User: A tryptophan lies among the hydrophobic side chains at this site on a VRR-NUC domain-containing protein from Methylocucumis oryzae. How does a 65-residue minibinder sit against it?

Target sequence: MPKQSEHDEQKLFFTWVRLQYPSIPVFAIPNGGHRHVITAKKLKAEGVLAGVPDIFVADGNPGLFIEMKAKKGQVSEHQKSMIEWLNKMGYQVKVCFGFDEARACVVEYLK

Starting binder: RFRPATREERERLFEIMFTQFMRAFPGFGLTPEEVEEIRRVFREDWLEQYDEQDREIEELLRRLQ

Co-folded model of the target and the binder:
């Protein structure tokens, strides 16, 4: 399927979360996207934030990171290392395939 | 009823988000200058995301009428 459907899944997720939890900050973390690449190369090239998930739910208890994948695939070594770090720091990290899984992860986490 | 967040509310939510985000990465060797550059980039992207999301929500709600 084209890349447009992956973009549509992300749009659905952010639309949904904004409506359901308007007071909880939820952020699409820049990862070297075309628009805001100013320090993305430095962040990834220096390894500091290499593998950071796509989405951060900042509810303060302490937070949820979501890696949203459009289709089944393997998690990179950078992603595995970052997931291990975030878990060690007490954050939940979920790999979600599409909007429905991401929505379910958020609902379960915020119970 | 959906009410778009004011700019002040969006800025406050950004600061909450950014403070919490940086807590996940203590001791990663970032200089204060690097942290402020990340803050600037994240803030610009945050505000843009809000504008896009507000437009998508308003379009969705208009279609449901």
């Amino acid at each position: 399927m084209p890349k447009q459907s992956e973009h549509d899944e992300q749009k659905l997720f952010f639309t949904w979360v904004r409506l359901q939890y308007p007071s909880i900050p939820v952020f699409a973390i820049p990862n070297g996207g075309h628009r805001h690449v100013i320090t993305a190369k430095k962040l990834k090239a220096e390894g500091v934030l290499a593998g950071v998930p796509d989405i951060f739910v900042a509810d303060g208890n302490p937070g949820l990171f979501i890696e949203m994948k459009a289709k089944k695939g393997q998690v990179s070594e950078h992603q595995k290392s970052m997931i291990e770090w975030l878990n060690k720091m007490g954050y939940q990290v979920k790999v979600c395939f599409g909007f429905d899984e991401a929505r379910a992860c958020v609902v379960e986490y915020l119970k | 009823r959906f009410r778009p967040a004011t700019r002040e509310e969006r800025e406050r939510l950004f600061e909450i988000m950014f403070t919490q985000f940086m807590r996940a990465f203590p001791g990663f060797g970032l200089t204060p200058e690097e942290v402020e550059e990340i803050r600037r980039v994240f803030r610009e992207d945050w505000l843009e995301q809000y504008d896009e999301q507000d437009r998508e929500i308003e379009e969705l709600l208009r279609r449901l009428q």

Reply: All structures and binding changes here are computational predictions, not observations. The binder's first helix and the following loop lay Met17, Phe21 and Phe25 across a hydrophobic surface running from target Phe27 to Trp85. Its second helix passes target Leu43 and Pro30 on the way to Arg18.

Each trial makes one or two swaps in the incumbent, the best binder so far. Swaps carry forward only if they improve on it.

User: What happens with tyrosine in place of Met17, in the first helix?

Reply: Predicted binding is weaker. Tyrosine keeps methionine's contacts with target Pro25, Phe27, Phe56 and Ala58, and adds a hydrogen bond to the Phe27 backbone. The contacts don't explain the loss, though a flexible chain may fit here better than a rigid ring.

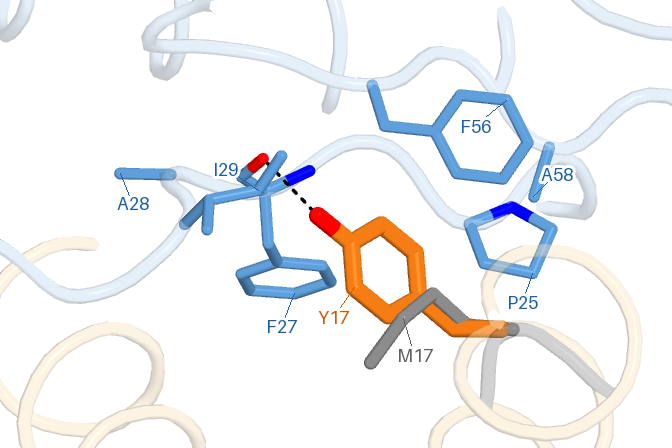
Tyrosine (orange) in place of Met17 (gray), with target residues including Pro25, Phe27, Phe56 and Ala58 in blue. Here and below, any dashes link polar atoms that lie close in one sampled model; the discussion ignores those that don't recur across predictions.

User: And aspartate in place of Glu52, in the second helix?

Reply: Expected affinity is about the same. Neither acid holds a steady contact with the target, so shortening the side chain probably matters little.

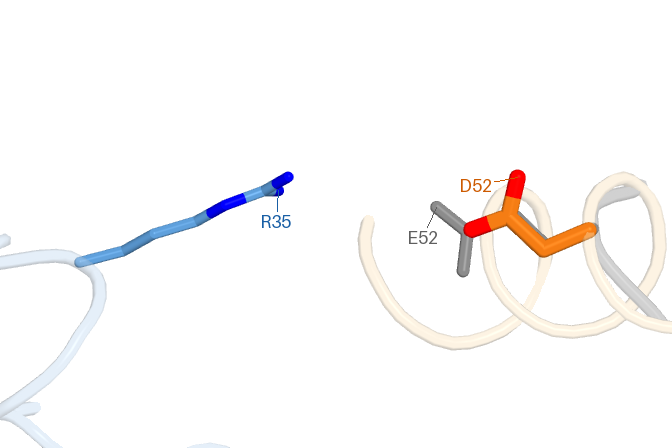
Aspartate in place of Glu52, with target Arg35.

User: Farther along that helix, what about serine in place of Ile57?

Reply: This swap is expected to reduce affinity. Isoleucine rests against target Arg18 and Leu19, whereas serine only grazes Thr15. Binder Leu61 picks up the Leu19 contact, but apparently cannot make up for the lost hydrophobic cover.

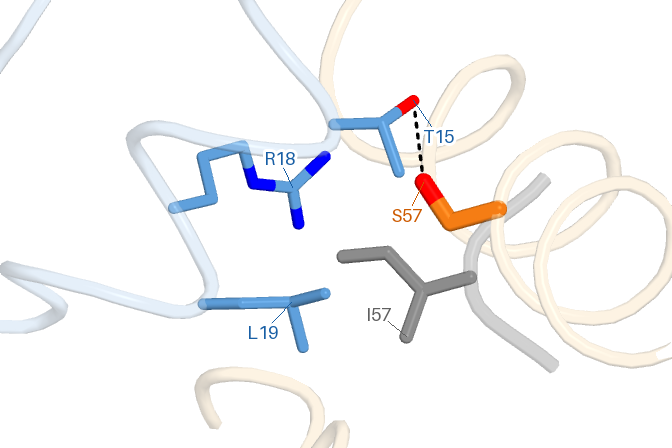
Serine in place of Ile57, with target Thr15, Arg18 and Leu19.

User: How does lysine in place of Asp54, one turn back, fare?

Reply: It is inferior by the score. Aspartate forms a salt bridge with target Arg18, while lysine finds no lasting partner. Losing that pairing of opposite charges is the likely cost.

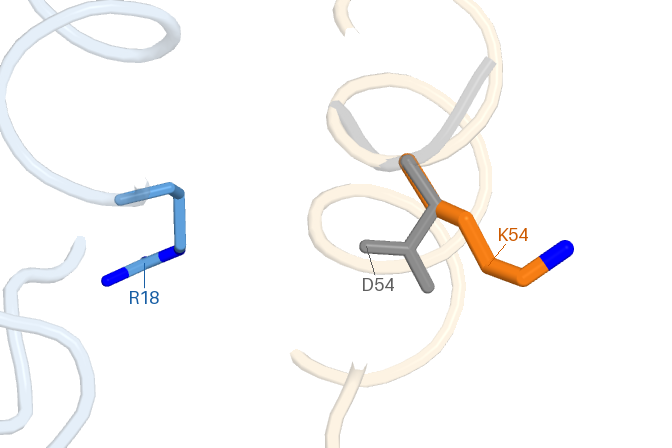
Lysine in place of Asp54, with target Arg18.

User: What about glycine in place of Phe42, also in the second helix?

Reply: Predicted binding is much weaker. The ring lies against target Phe27 and Pro30, which glycine scarcely reaches, and binder Asp45 also loses touch with Pro30. The swap probably leaves a hole in the interface, and glycine may loosen the helix too.

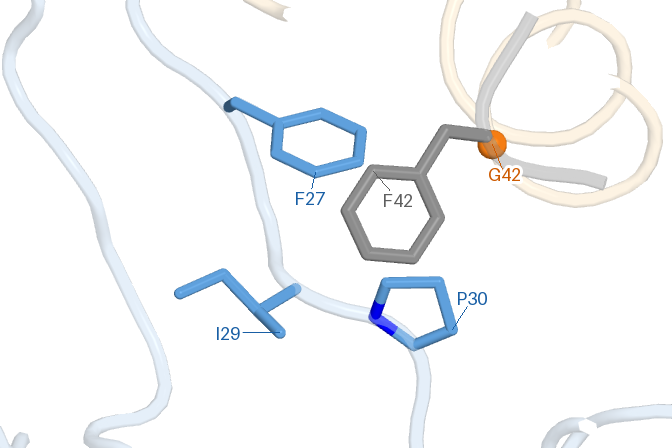
Glycine in place of Phe42, with target Phe27, Ile29 and Pro30.

User: And valine in place of Glu37, early in that helix?

Reply: It is roughly level with the incumbent by the score. Glutamate leans on target Thr39 and valine only brushes it, which suggests this contact contributes little.

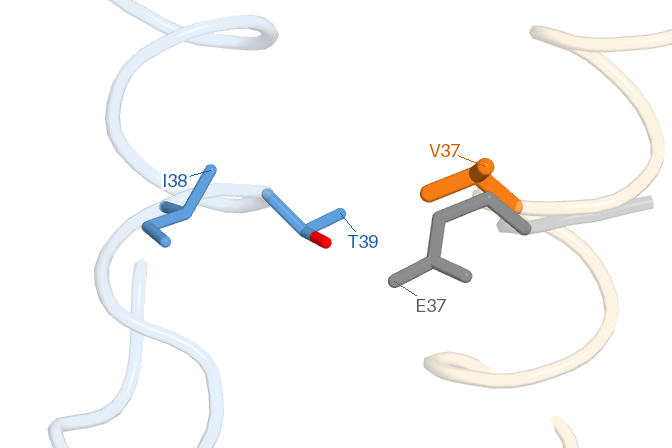
Valine in place of Glu37, with target Ile38 and Thr39.

User: What does glutamine in place of Tyr50 do in the second helix?

Reply: Predicted binding is stronger, and this design becomes the incumbent. Tyrosine rests against target Arg18, whereas glutamine hydrogen-bonds to it. An amide oxygen is a good acceptor for arginine, which may explain the gain. Elsewhere, binder Gln20 adds a backbone hydrogen bond to target Tyr91, and binder Pro26 meets target Trp85.

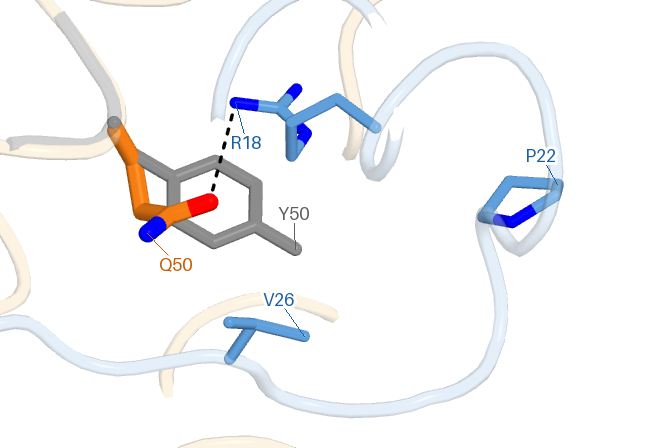
Glutamine in place of Tyr50, with target Arg18, Pro22 and Val26.

User: Suppose that helix takes both phenylalanine in place of Ile38 and proline in place of Glu44.

Reply: The pair is far inferior by the score. Before, Ile38 sits against target Leu43 and Glu44 just reaches target His36. Afterward, the binder cannot be placed reliably, so its new contacts are unknown. Proline could disrupt the helix or the ring could crowd the interface, but this trial cannot separate the two.

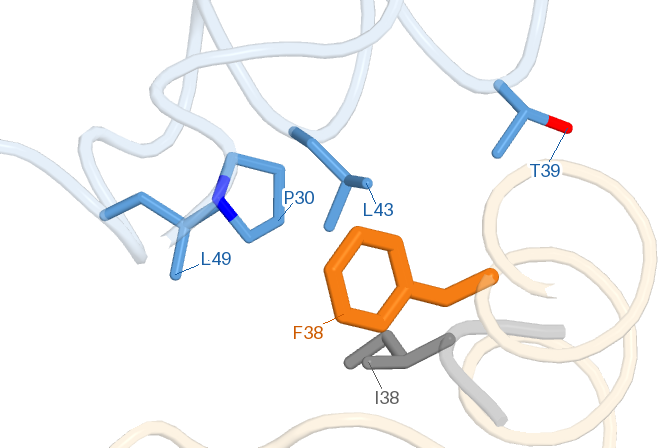
Phenylalanine in place of Ile38, with target Pro30, Thr39, Leu43 and Leu49.

User: What about glutamine in place of Phe25, at the end of the first helix?

Reply: That is expected to reduce affinity greatly. Phenylalanine nestles among target Leu49, Val52, Met82 and Leu86, while glutamine only skims Val48, Val52, Met82 and Trp85. The binder's loop also loses contact with target Met89. A polar amide seems a poor substitute for a ring in this greasy pocket.

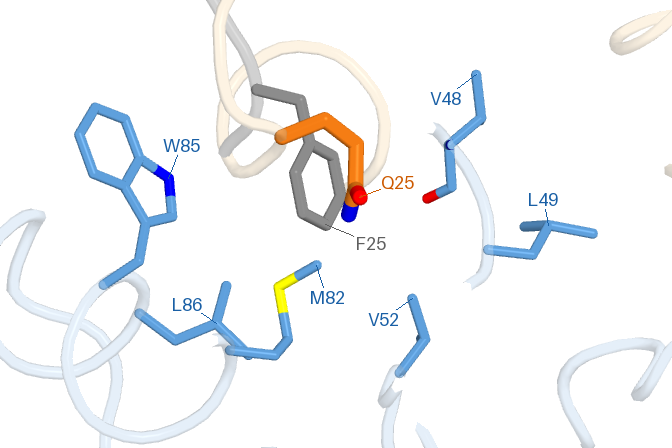
Glutamine in place of Phe25, with target Leu49, Val52, Met82, Trp85 and Leu86.

User: And glutamine in place of Val41, in the second helix?

Reply: Predicted binding is essentially unchanged. Glutamine keeps valine's contacts with target His36 and Thr39 and adds a hydrogen bond to Thr39. That bond may only repay the cost of taking the amide out of water.

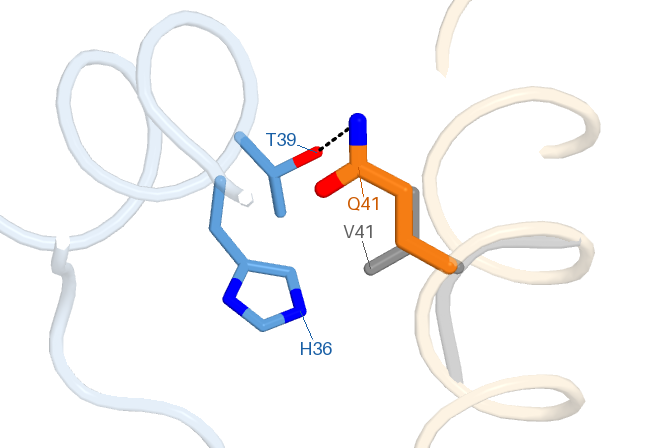
Glutamine in place of Val41, with target His36 and Thr39.

User: How about one swap in each helix, phenylalanine in place of Met17 and serine in place of Glu34?

Reply: Together they make predicted binding weaker. Phenylalanine retains target Pro25, Phe27 and Phe56 but loses Ala58, and serine gives up glutamate's faint contact with target Lys42. The earlier tyrosine result suggests that rings suit binder position 17 poorly, although the serine may share the blame.

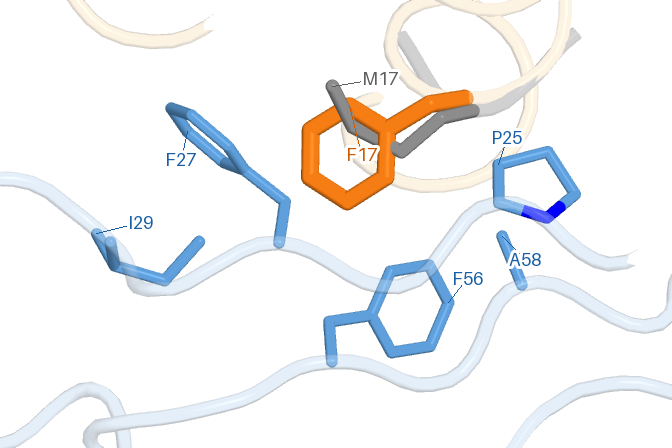
Phenylalanine in place of Met17, with target Pro25, Phe27, Phe56 and Ala58.

User: What comes of leucine in place of Ile38 with threonine in place of Glu56, both in the second helix?

Reply: The design is about even with the incumbent by the score. Leucine trades isoleucine's hold on target Leu43 for a light touch on Leu49. Threonine loses glutamate's salt bridge to target Lys11 and hardly reaches Thr15. That bridge appears dispensable, unless the swaps offset each other.

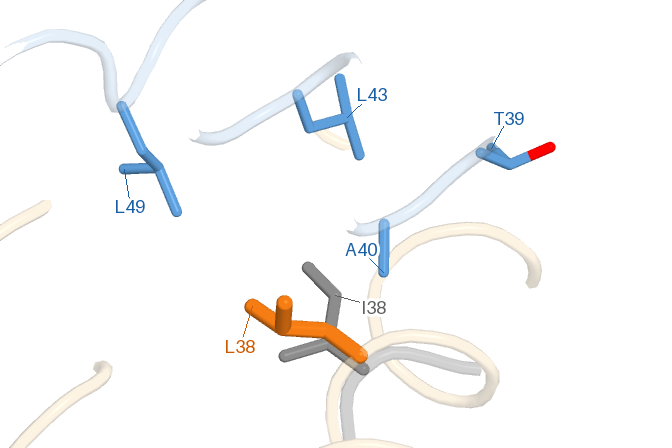
Leucine in place of Ile38, with target Thr39, Leu43 and Leu49.

User: In the loop, what about tryptophan in place of Phe28?

Reply: Little change in affinity is expected. The larger ring keeps target Val48 and Trp85 and adds Leu49 and Met82, while binder Pro26 parts from Trp85. The gains and the loss may cancel.

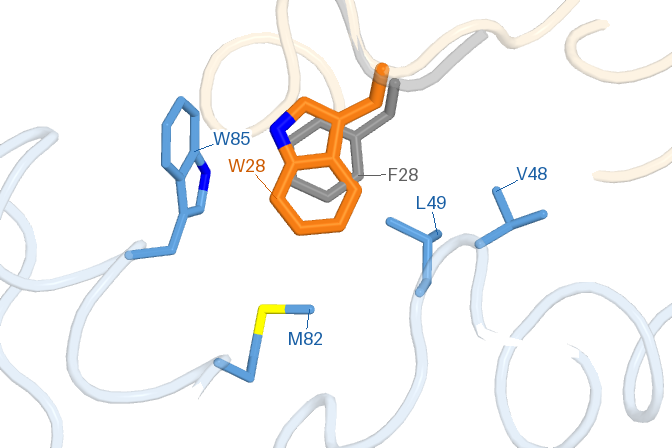
Tryptophan in place of Phe28, with target Val48, Leu49, Met82 and Trp85.

User: And lysine in place of Arg23 in the first helix, with serine in place of Leu30 in the loop?

Reply: Predicted binding stays about where it is. Lysine, like arginine, only brushes target Met89 and Tyr91, and serine drops leucine's marginal contact with target Val48. Both positions seem peripheral.

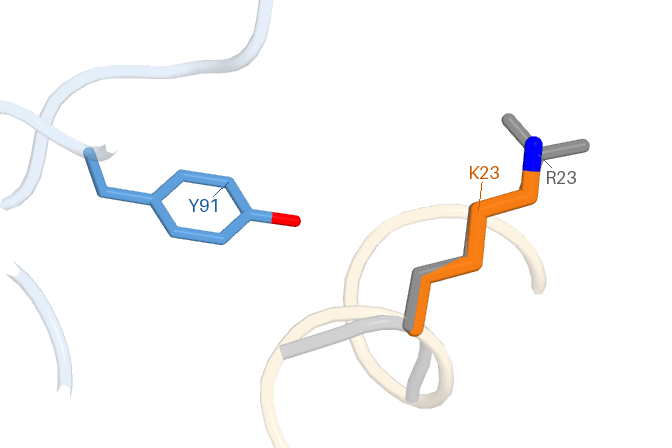
Lysine in place of Arg23, with target Tyr91.

User: What if the first helix has tyrosine in place of Leu13 and leucine in place of Ala24?

Reply: Predicted binding is far weaker. Tyrosine meets target Pro25 just as Leu13 does. The new leucine keeps alanine's contact with target Tyr91 and backbone hydrogen bond to Trp85, and adds Phe65, Leu86 and Met89. However, binder Met17 loses target Pro25, and binder Gln20 loses target Phe56 and Ala58. Extra bulk from either swap may lever the helix out of position.

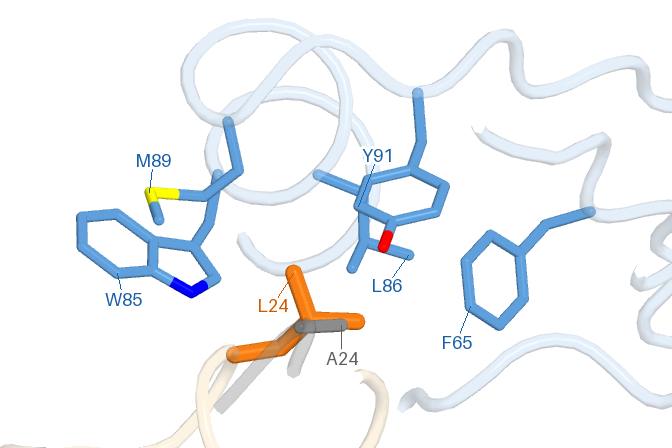
Leucine in place of Ala24, with target Phe65, Trp85, Leu86, Met89 and Tyr91.

User: How about arginine in place of Pro26 in the loop, with alanine in place of Asp45 in the second helix?

Reply: This pair is expected to enhance affinity, and both swaps join Gln50 in the incumbent. Aspartate contacts target Pro30, while alanine lies against both Phe27 and Pro30. Arginine only grazes target Trp85 and Met89, where proline sits closely. Binder Phe28, Glu34 and Ile38 also gain contacts with target Met82, Val48 and Leu49, respectively. Removing a charge beside a hydrophobic patch plausibly helps, but neither swap can be credited alone.

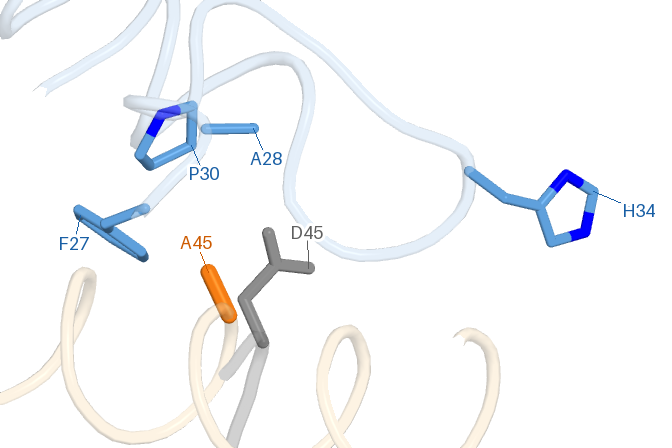
Alanine in place of Asp45, with target Phe27, Ala28 and Pro30.

User: What does leucine in place of Ile38 do by itself?

Reply: It roughly ties by the score, so isoleucine stays. Both isomers rest on target Leu43 and Leu49, though binder Phe42 loses its Leu49 contact. This patch seems to accept either aliphatic shape.

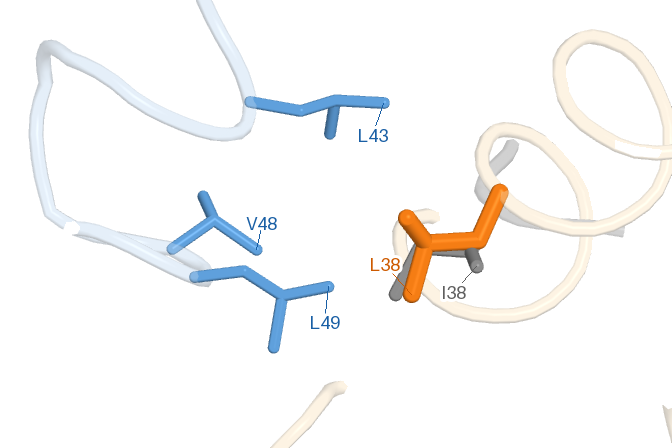
Leucine in place of Ile38, with target Leu43, Val48 and Leu49.

User: And glutamine in place of Ala24, in the first helix?

Reply: By the score, it is inferior. Alanine touches target Phe65 and Tyr91, with a backbone hydrogen bond to Trp85. Glutamine touches Leu86 and Tyr91, and the backbone bond moves to Tyr91. Meanwhile, binder Phe25 loses target Met82 and Leu86, suggesting that the longer side chain displaces its neighbor from the pocket.

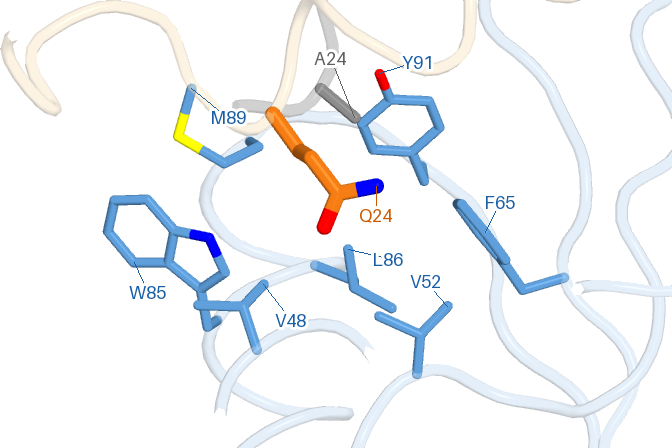
Glutamine in place of Ala24, with target Phe65, Trp85, Leu86 and Tyr91.

User: Which design is best overall?

Reply: It is the one with glutamine in place of Tyr50, arginine in place of Pro26 and alanine in place of Asp45. Its predicted binding is much stronger than the starting binder's, and its interface is modelled with confidence.

Best binder: RFRPATREERERLFEIMFTQFMRAFRGFGLTPEEVEEIRRVFREAWLEQQDEQDREIEELLRRLQ

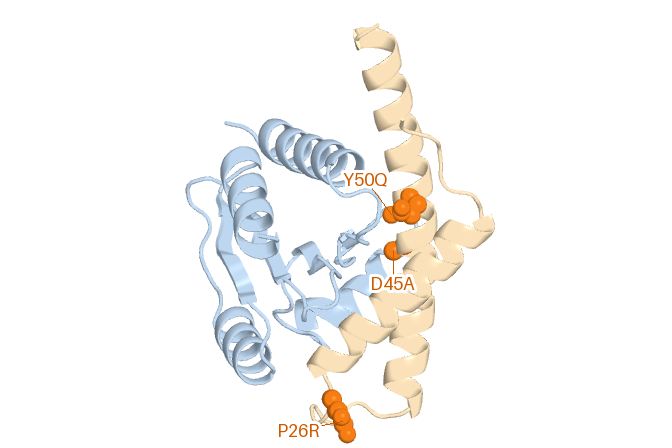
The whole complex, with the target pale blue, the binder pale orange and the changed side chains Arg26, Ala45 and Gln50 as orange spheres.

User: So what does this target want from a binder?

Reply: The predictions favor two aromatic anchors on the binder: Phe25 among target Leu49, Met82 and Leu86, and Phe42 against target Phe27 and Pro30. Binder Phe21 and Trp46 lie on the same hydrophobic surface, though no trial tests them. The first helix does best with flexible methionine at 17 and small alanine at 24.

Around target Arg18, the predictions favor a binder with a hydrogen-bonding amide at 50, an acid at 54 and a hydrophobic side chain at 57. Binder Arg26 and Ala45 are favored as a pair, while positions 28, 37, 41 and 52 tolerate the swaps tried, and 38 takes isoleucine or leucine.

They argue against removing either anchor ring, putting a ring at 17, enlarging 24, reversing the charge at 54 or making 57 small and polar. Combining a ring at 38 with a mid-helix proline at 44 is also best avoided.